# Shaping a minibinder against a Flavobacteriaceae lipoprotein

Our target is a lipoprotein from Flavobacteriaceae, or possibly one domain of it: MSCDSDGGFDPNTEQRIDFEKFTLVTPLDWVRFYPQGTDGFFGGLTNNRDTLYFDYGVFSFSSIDDVSENDETISFQELIVGGYSSKIVLEKREGEISTRFSFYSDKKDGTNLNRLYCYAPKDQELIKGIFLSHRFK

And here is the 71-residue minibinder we start from: GIVPVTVEVEYEGETLPVDIEIDGAEPVEVFLAEAGSLFFIFIRDADDIMFEFTFDAETRELTFKRKVDLR

Folding the sequences together gives this model.
């Protein structure tokens, strides 16, 4: 099975979800959060097994260059996603049994940065596929 | 401490009150997602802890899924 091009998807099994500042491609059983009152910079999506949260903008990190390995890092990958510098990080959490699986991407314009993150992922390959589908709008 | 939260969901033209208790700080934000009759309810408290629930609007069953420290 070959992968589609960047941002492509199979509409019979996948959907594009619009978060206003970015999009993700997910299987059809993922749903986006509907905030009760919102400032638009935090939210997420879920399929009832895994939940993916996002923090958009300078609130969680100021530059992708500040995202680095440390003693808690299990895996660390630097790559280009949708044409932008990105990192995928799996890390353990002290005092907790869960791991955190994160995606960071940075337009390097000082304002458009995004972090997606999932605690205790049940399906890391699926989550990574969602990370790789990330496109800034 | 135990903090009561009532979340309203809209299902098939009806407003259903969902009474929830969280063991946390004061709620500051609520998020909803839905798939058919299943509602995902997320409550963020003042300590930035997220409490995740599901509510089935047909069976009226509320299930606590997990809490997550977003800090």
């Amino acid at each position: 099975m070959s992968c589609d091009s960047d941002g492509g998807f199979d509409p019979n099994t996948e959907q594009r979800i619009d978060f206003e500042k970015f999009t993700l491609v997910t299987p059809l059983d993922w749903v986006r959060f509907y905030p009760q009152g919102t400032d638009g910079f935090f939210g997420g999506l879920t399929n009832n097994r895994d939940t993916l949260y996002f923090d958009y903008g300078v609130f969680s990190f100021s530059s992708i260059d500040d995202v680095s390995e440390n003693d808690e890092t299990i895996s660390f990958q630097e790559l280009i996603v949708g044409g932008y510098s990105s990192k995928i990080v799996l890390e353990k959490r002290e005092g907790e049994i869960s791991t955190r699986f994160s995606f960071y991407s940075d337009k390097k314009d000082g304002t458009n940065l995004n972090r997606l993150y999932c605690y205790a992922p049940k399906d890391q390959e699926l989550i990574k596929g969602i990370f790789l589908s990330h496109r800034f709008k | 401490g135990i903090v009561p939260v009532t979340v309203e969901v809209e299902y098939e033209g009806e407003t259903l009150p969902v009474d929830i208790e969280i063991d946390g700080a004061e709620p500051v934000e609520v998020f909803l997602a839905e798939a058919g009759s299943l509602f995902f309810i997320f409550i963020r408290d003042a300590d930035d802890i997220m409490f995740e629930f599901t509510f089935d609007a047909e069976t009226r069953e509320l299930t606590f899924k997990r809490k997550v420290d977003l800090r």

The site spans strands and loops of the target and is rich in aromatics: Phe33, Tyr34, Phe42, Tyr53 and Tyr119. The binder faces it mainly with strands. Take care, because each chain has a Phe42.

All the structures and outcomes here are computed predictions about the interface, not measurements. We compare each candidate with the current lead, initially the starting design.

## F40Y + K65L

The binder's Phe40 rests on target Val31, Thr46 and Asn48, while its Lys65 just grazes that asparagine. Against the current lead, the predicted binding advantage goes to the lead. Both new residues keep those neighbors, but despite gains elsewhere, binder Leu32 loses its backbone hydrogen bond to target Tyr34, which may account for the cost.

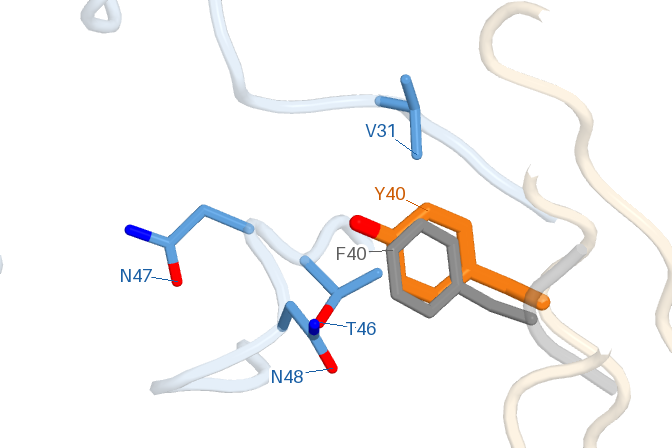
F40Y beside target Val31, Thr46 and Asn48, with the old side chain gray, the new one orange and target residues blue. Here and below, any dashes link polar atoms that lie close in one sampled model; some don't hold up in repeat predictions, and the text doesn't count them.

## F42W + R66H

Binder Phe42 sits against target Phe33, Thr46 and Thr51, and binder Arg66 hydrogen-bonds to the backbone of target Tyr119. When this pair is modeled, the complex is greatly destabilized. No reliable placement emerges. Tryptophan may be too bulky, or histidine too short to reach that backbone.

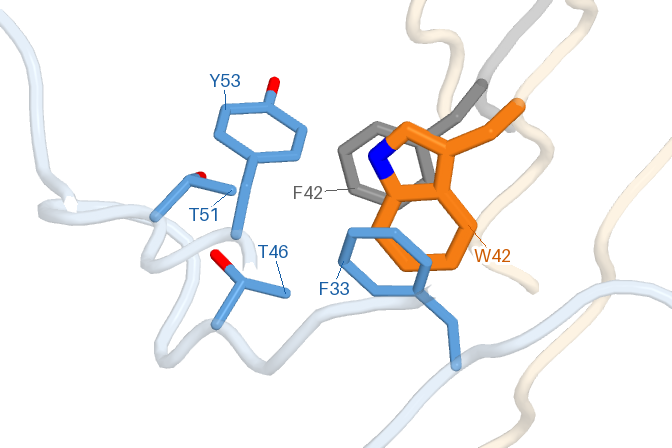
F42W among target Phe33, Thr46, Thr51 and Tyr53.

## E34Q + D48Q

Binder Glu34 only brushes target Val31, and binder Asp48 has no lasting partner. What we model here is two acids becoming amides, and it appears to enhance binding. This becomes the current lead.

Neither glutamine adds a contact. Instead, binder Phe42 trades target Thr46 for Tyr53, binder Val68 reaches target Ile97, and binder Leu70 leaves that tyrosine. Removing negative charge may help the binder settle, but we can't credit either mutation alone.

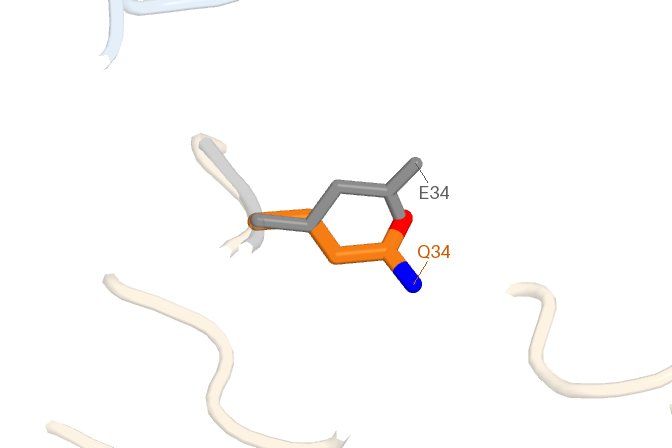
E34Q, with no target residue near enough to draw.

## E58K + D69N

Binder Glu58 lies in a loop with no regular target contact, while binder Asp69 hydrogen-bonds through its backbone to target Arg93 and Tyr119. The prediction flags this pair as possibly neutral for affinity, so the lead stays. Lys58 finds no partner, and Asn69 keeps only the Tyr119 bond, at no evident net cost.

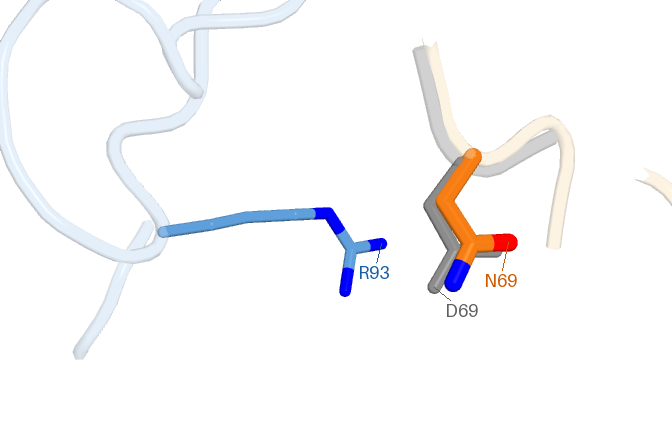
D69N beside target Arg93.

## P4K + D69N

Now the same change to Asp69, with its backbone bonds, accompanies a mutation at binder Pro4, which doesn't engage the target. In our computational screen, this candidate is predicted to weaken binding. Asn69 retains the bonds and Lys4 stays unengaged, but binder Phe42 leaves target Tyr53, and binder Val68 leaves target Ile97. The harm may be indirect.

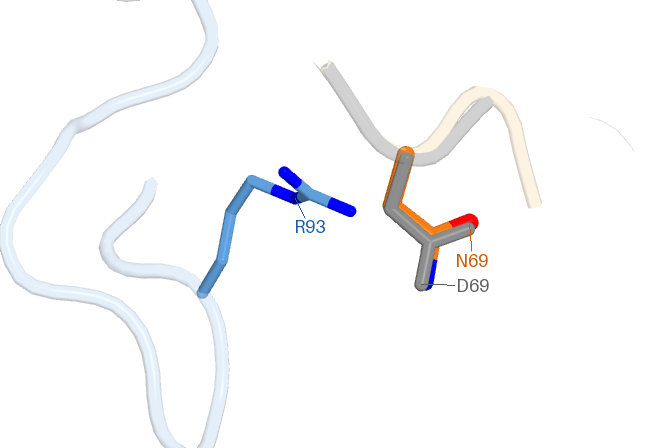
D69N with target Arg93 nearby.

## R66D + D69N

Binder Arg66 both leans on target Tyr119 and bonds to its backbone, and binder Asp69 bonds to that residue too. When you put these mutations in, predicted affinity falls sharply. The model can't place the binder with confidence. Aspartate is short and can't donate arginine's hydrogen bond, a plausible cause, though it isn't tested alone.

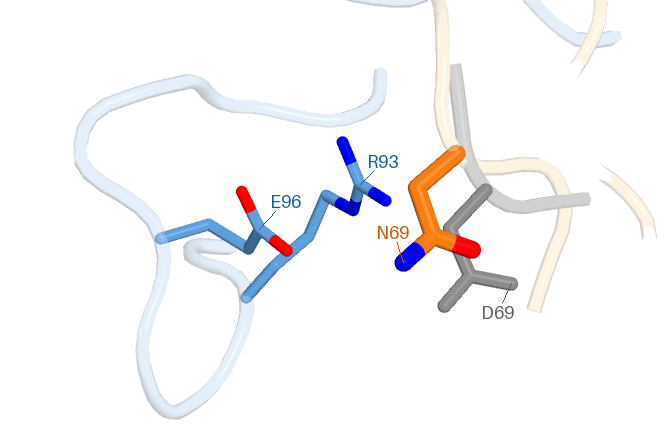
D69N near target Arg93 and Glu96.

## V30L + K67R

Binder Val30 skims target Gln36, and binder Lys67 lies against target Glu96. Set this candidate against the current lead, and predicted binding favors the lead. Leu30 gains packing and a backbone hydrogen bond with Gln36, yet Arg67 lets go of Glu96. Binder Phe42 and Val68 also lose target Tyr53 and Ile97, respectively, so the local gain seems outweighed.

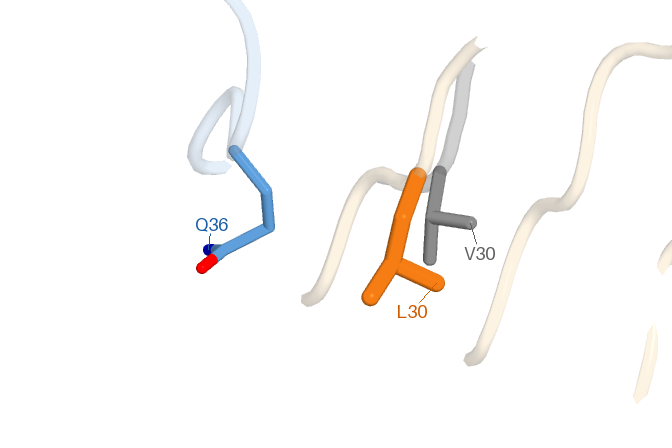
V30L next to target Gln36.

## F42K + K65G

In the current lead, Phe42 nestles among target Phe33, Thr51 and Tyr53, and Lys65 hardly reaches target Asn48. With both replaced, the modeled complex is severely destabilized. There is no trustworthy arrangement to inspect, but lysine would bring charge into an aromatic patch, and glycine could loosen its strand.

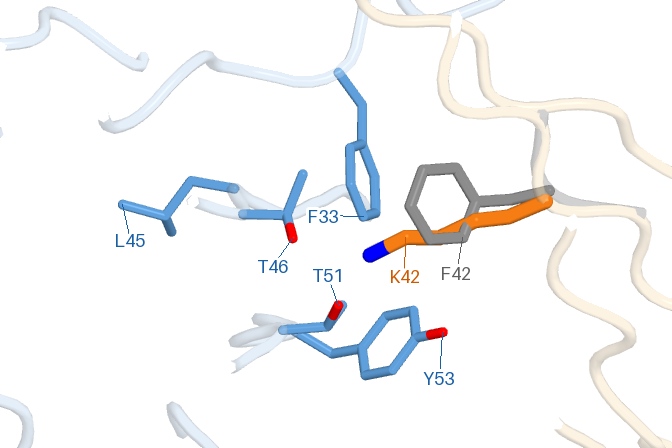
F42K overlaid on the earlier design's pose, with target Phe33, Thr46, Thr51 and Tyr53.

## Q34S + M50L

Binder Gln34 lightly touches target Val31, while binder Met50 lies across target Phe42 and Tyr53. Here we model serine and leucine in their places, and binding appears badly impaired. The binder's position becomes uncertain. Leucine sounds conservative, but its branched shape may not follow those rings as flexible methionine does.

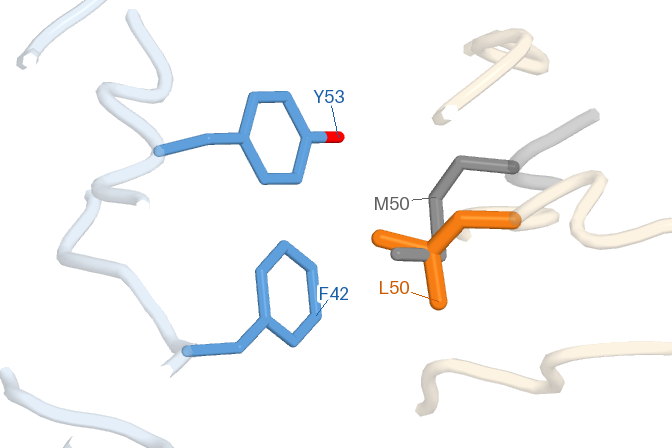
M50L beside target Phe42 and Tyr53.

## L32K + L70A

Binder Leu32 pairs its backbone with target Tyr34, and binder Leu70 rests on target Tyr119. The flag on this pair is a possible large loss of predicted affinity. We get no dependable pose. Alanine offers much less hydrophobic surface, and lysine may unsettle the backbone pairing.

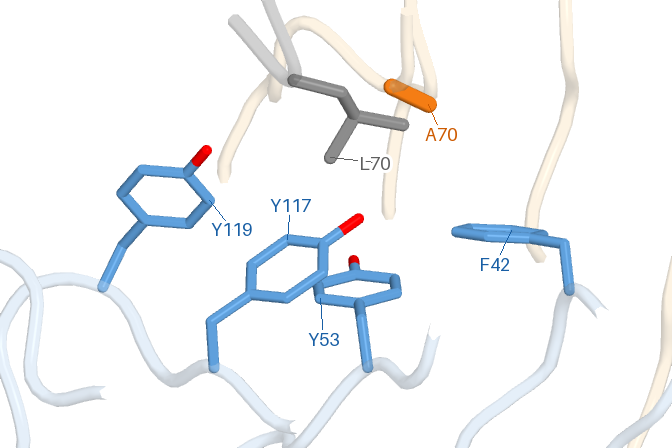
L70A among target Phe42, Tyr53, Tyr117 and Tyr119.

## F40Y + D69L

We return to binder Phe40, on target Val31, Thr46 and Asn48, and binder Asp69, bonded to target Arg93 and Tyr119. Put in tyrosine and leucine, and computed affinity drops steeply. Tyr40 keeps its neighbors, Leu69 loses the Arg93 bond, and packing shifts around target Tyr53. Both candidates carrying Tyr40 fall behind, so its hydroxyl may be unwelcome, though the contacts don't show why.

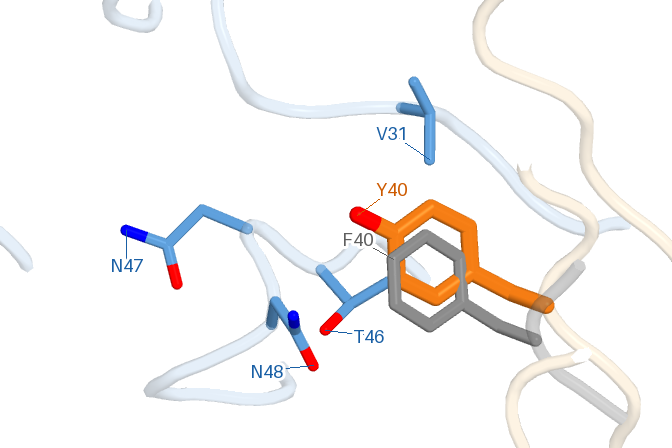
F40Y with target Val31, Thr46, Asn47 and Asn48.

## E26G + D69N

Binder Glu26 is a loop residue without a steady partner, and binder Asp69 has its backbone bonds to target Arg93 and Tyr119. Versus the current lead, the predicted binding advantage goes to the candidate, by a wide margin. We carry both mutations forward.

Gly26 remains unengaged, and Asn69 preserves the bonds. Binder Arg44 now meets target Phe42 and binder Leu70 regains target Tyr53, while binder Val68 releases target Ile97. A more flexible loop or less negative charge might improve the fit. D69N brings no gain with its earlier companions, but without E26G alone, the credit belongs to the pair.

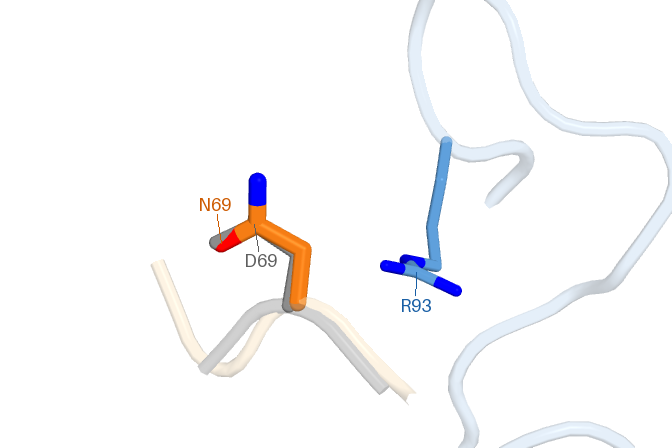
D69N alongside target Arg93.

## F31Y + A33V

Binder Phe31 presses on target Phe33 and Phe42, and binder Ala33 tucks against target Val31 and Phe33. When these two enlargements are modeled, the complex is strongly destabilized. No convincing bound arrangement appears. This patch may have little room for an extra hydroxyl or extra methyl groups.

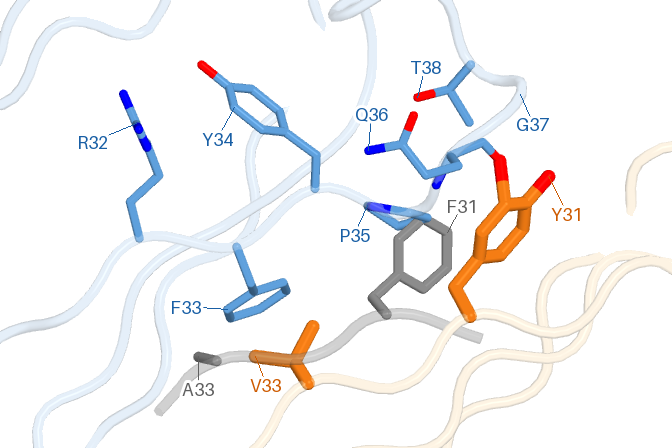
F31Y + A33V along the target stretch from Arg32 to Thr38.

## F31L + L70V

Binder Phe31, on those same phenylalanines, now changes along with Leu70, which touches target Phe42, Tyr53 and Tyr119 and bonds to the last through its backbone. This time we model two smaller side chains, and they appear to impair binding greatly.

Leu31 actually gains neighbors, while Val70 keeps target Tyr53 and otherwise shifts to target Tyr117. Binder Leu32 and Asn69 lose their backbone bonds to target Tyr34 and Arg93, respectively. Repacking may be pulling the strands out of alignment.

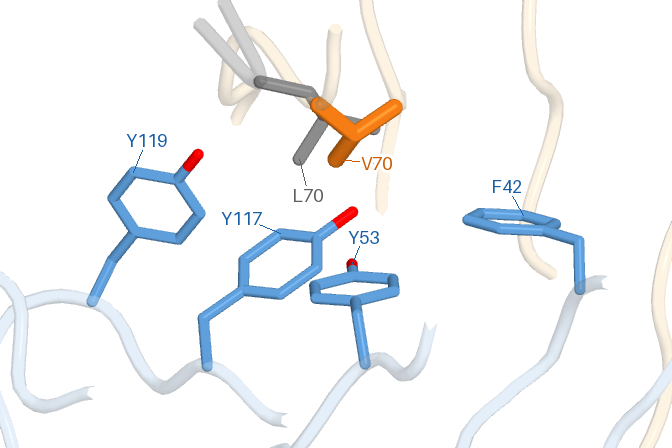
L70V near target Phe42, Tyr53, Tyr117 and Tyr119.

## R66V + L70Y

Binder Arg66 and Leu70 each hold target Tyr119 through packing and hydrogen bonding. The calculation flags a possible major affinity loss. The pose is unresolved, but valine's side chain can't supply arginine's bond, and tyrosine may not fit leucine's space.

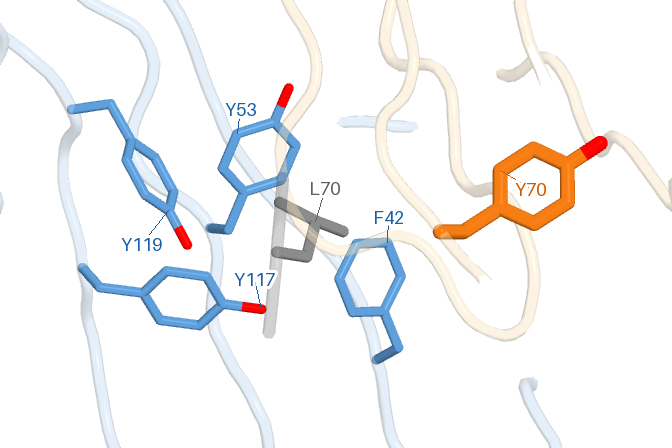
L70Y superimposed on the earlier design's pose, with target Phe42, Tyr53, Tyr117 and Tyr119.

## F42R + K65H

Binder Phe42 now contacts target Phe33, Thr46, Thr51 and Tyr53, while binder Lys65 remains at the fringe of target Asn48. Our screen predicts much weaker binding for this candidate. The model settles on no clear placement. As with lysine, a charged chain probably substitutes poorly for a snug, nonpolar ring.

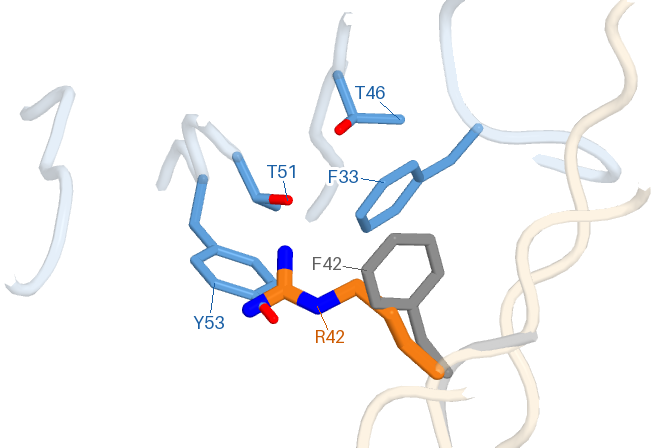
F42R laid onto the earlier design's pose, among target Phe33, Thr46, Thr51 and Tyr53.

## L32A + V68A

Binder Leu32 packs against target Tyr34 and pairs with its backbone, and binder Val68 leans on target Tyr119. When you trim both to alanine, expected affinity plunges. Ala68 keeps its partner, but Ala32 loses Tyr34 and merely grazes target Phe33. Binder Arg66 also releases target Tyr119, and new hydrogen bonds to target Thr51 and Asn48 don't compensate. Side-chain bulk may help hold the backbone in position.

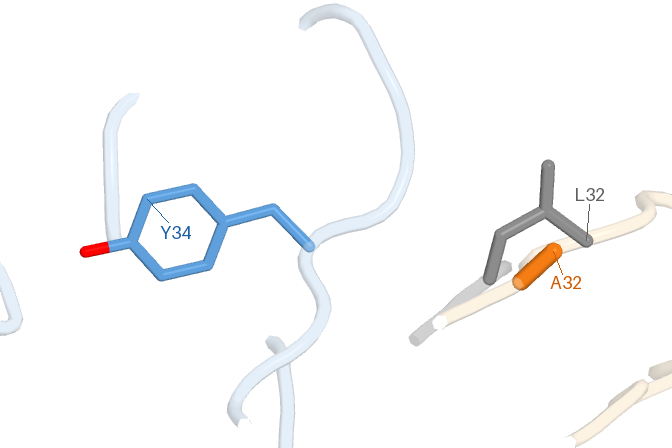
L32A beside target Tyr34.

## F42L + L70Y

Binder Phe42 and Leu70 both touch target Tyr53, one from a strand and the other from a loop. Compared with this candidate, the current lead has a large advantage in predicted binding. Leu42 retains aromatic neighbors but loses target Thr46 and Thr51. Tyr70 packs instead against target Asp55, Arg115 and Tyr117 and forms new hydrogen bonds. These additions apparently can't replace the original hydrophobic fit.

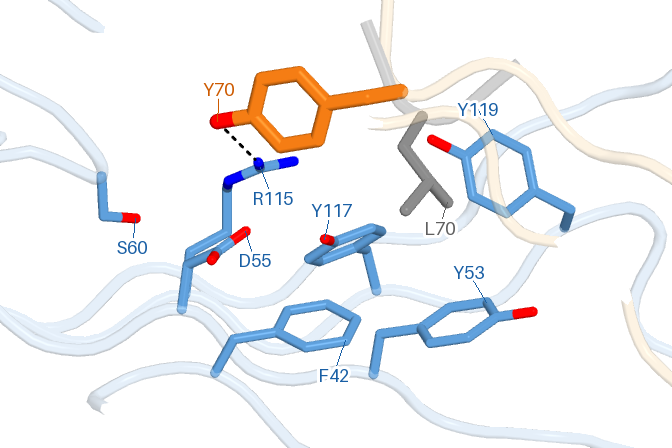
L70Y with target Tyr53, Asp55, Arg115, Tyr117 and Tyr119.

## The resulting design and its interface

The best design overall carries E26G + E34Q + D48Q + D69N and is predicted to bind far better than the start, with a confidently modeled interface.

Here is its sequence: GIVPVTVEVEYEGETLPVDIEIDGAGPVEVFLAQAGSLFFIFIRDADQIMFEFTFDAETRELTFKRKVNLR

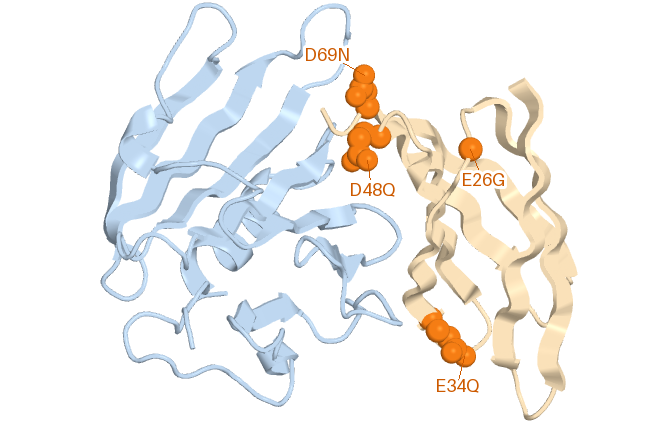
The whole final complex, with the target pale blue, the binder pale orange and side chains that differ from the start as orange spheres.

So what does this target want? Since the mutations come in pairs, each single-position preference is an inference. The predictions favor a closely fitted hydrophobic face on the binder: phenylalanine at 31, 40 and 42, a small alanine at 33, flexible methionine at 50, valine at 68, and leucine at 32 and 70.

They also favor keeping the hydrogen bonds around that face. Binder Leu32 and, in this final model, Gln34 bond to target Tyr34, and binder Glu52 bonds to target Tyr53. The binder's long Arg66 and its backbone at 69 and 70 hold target Tyr119.

The predicted gains come from replacing acids outside the hydrophobic core with neutral residues. What the predictions disfavor is disturbing the core and its anchors: putting charge or a different size at binder position 42, adding hydroxyls at 31 or 40, shortening Arg66, or exchanging the leucines at 32 and 70, even when the replacement makes new contacts.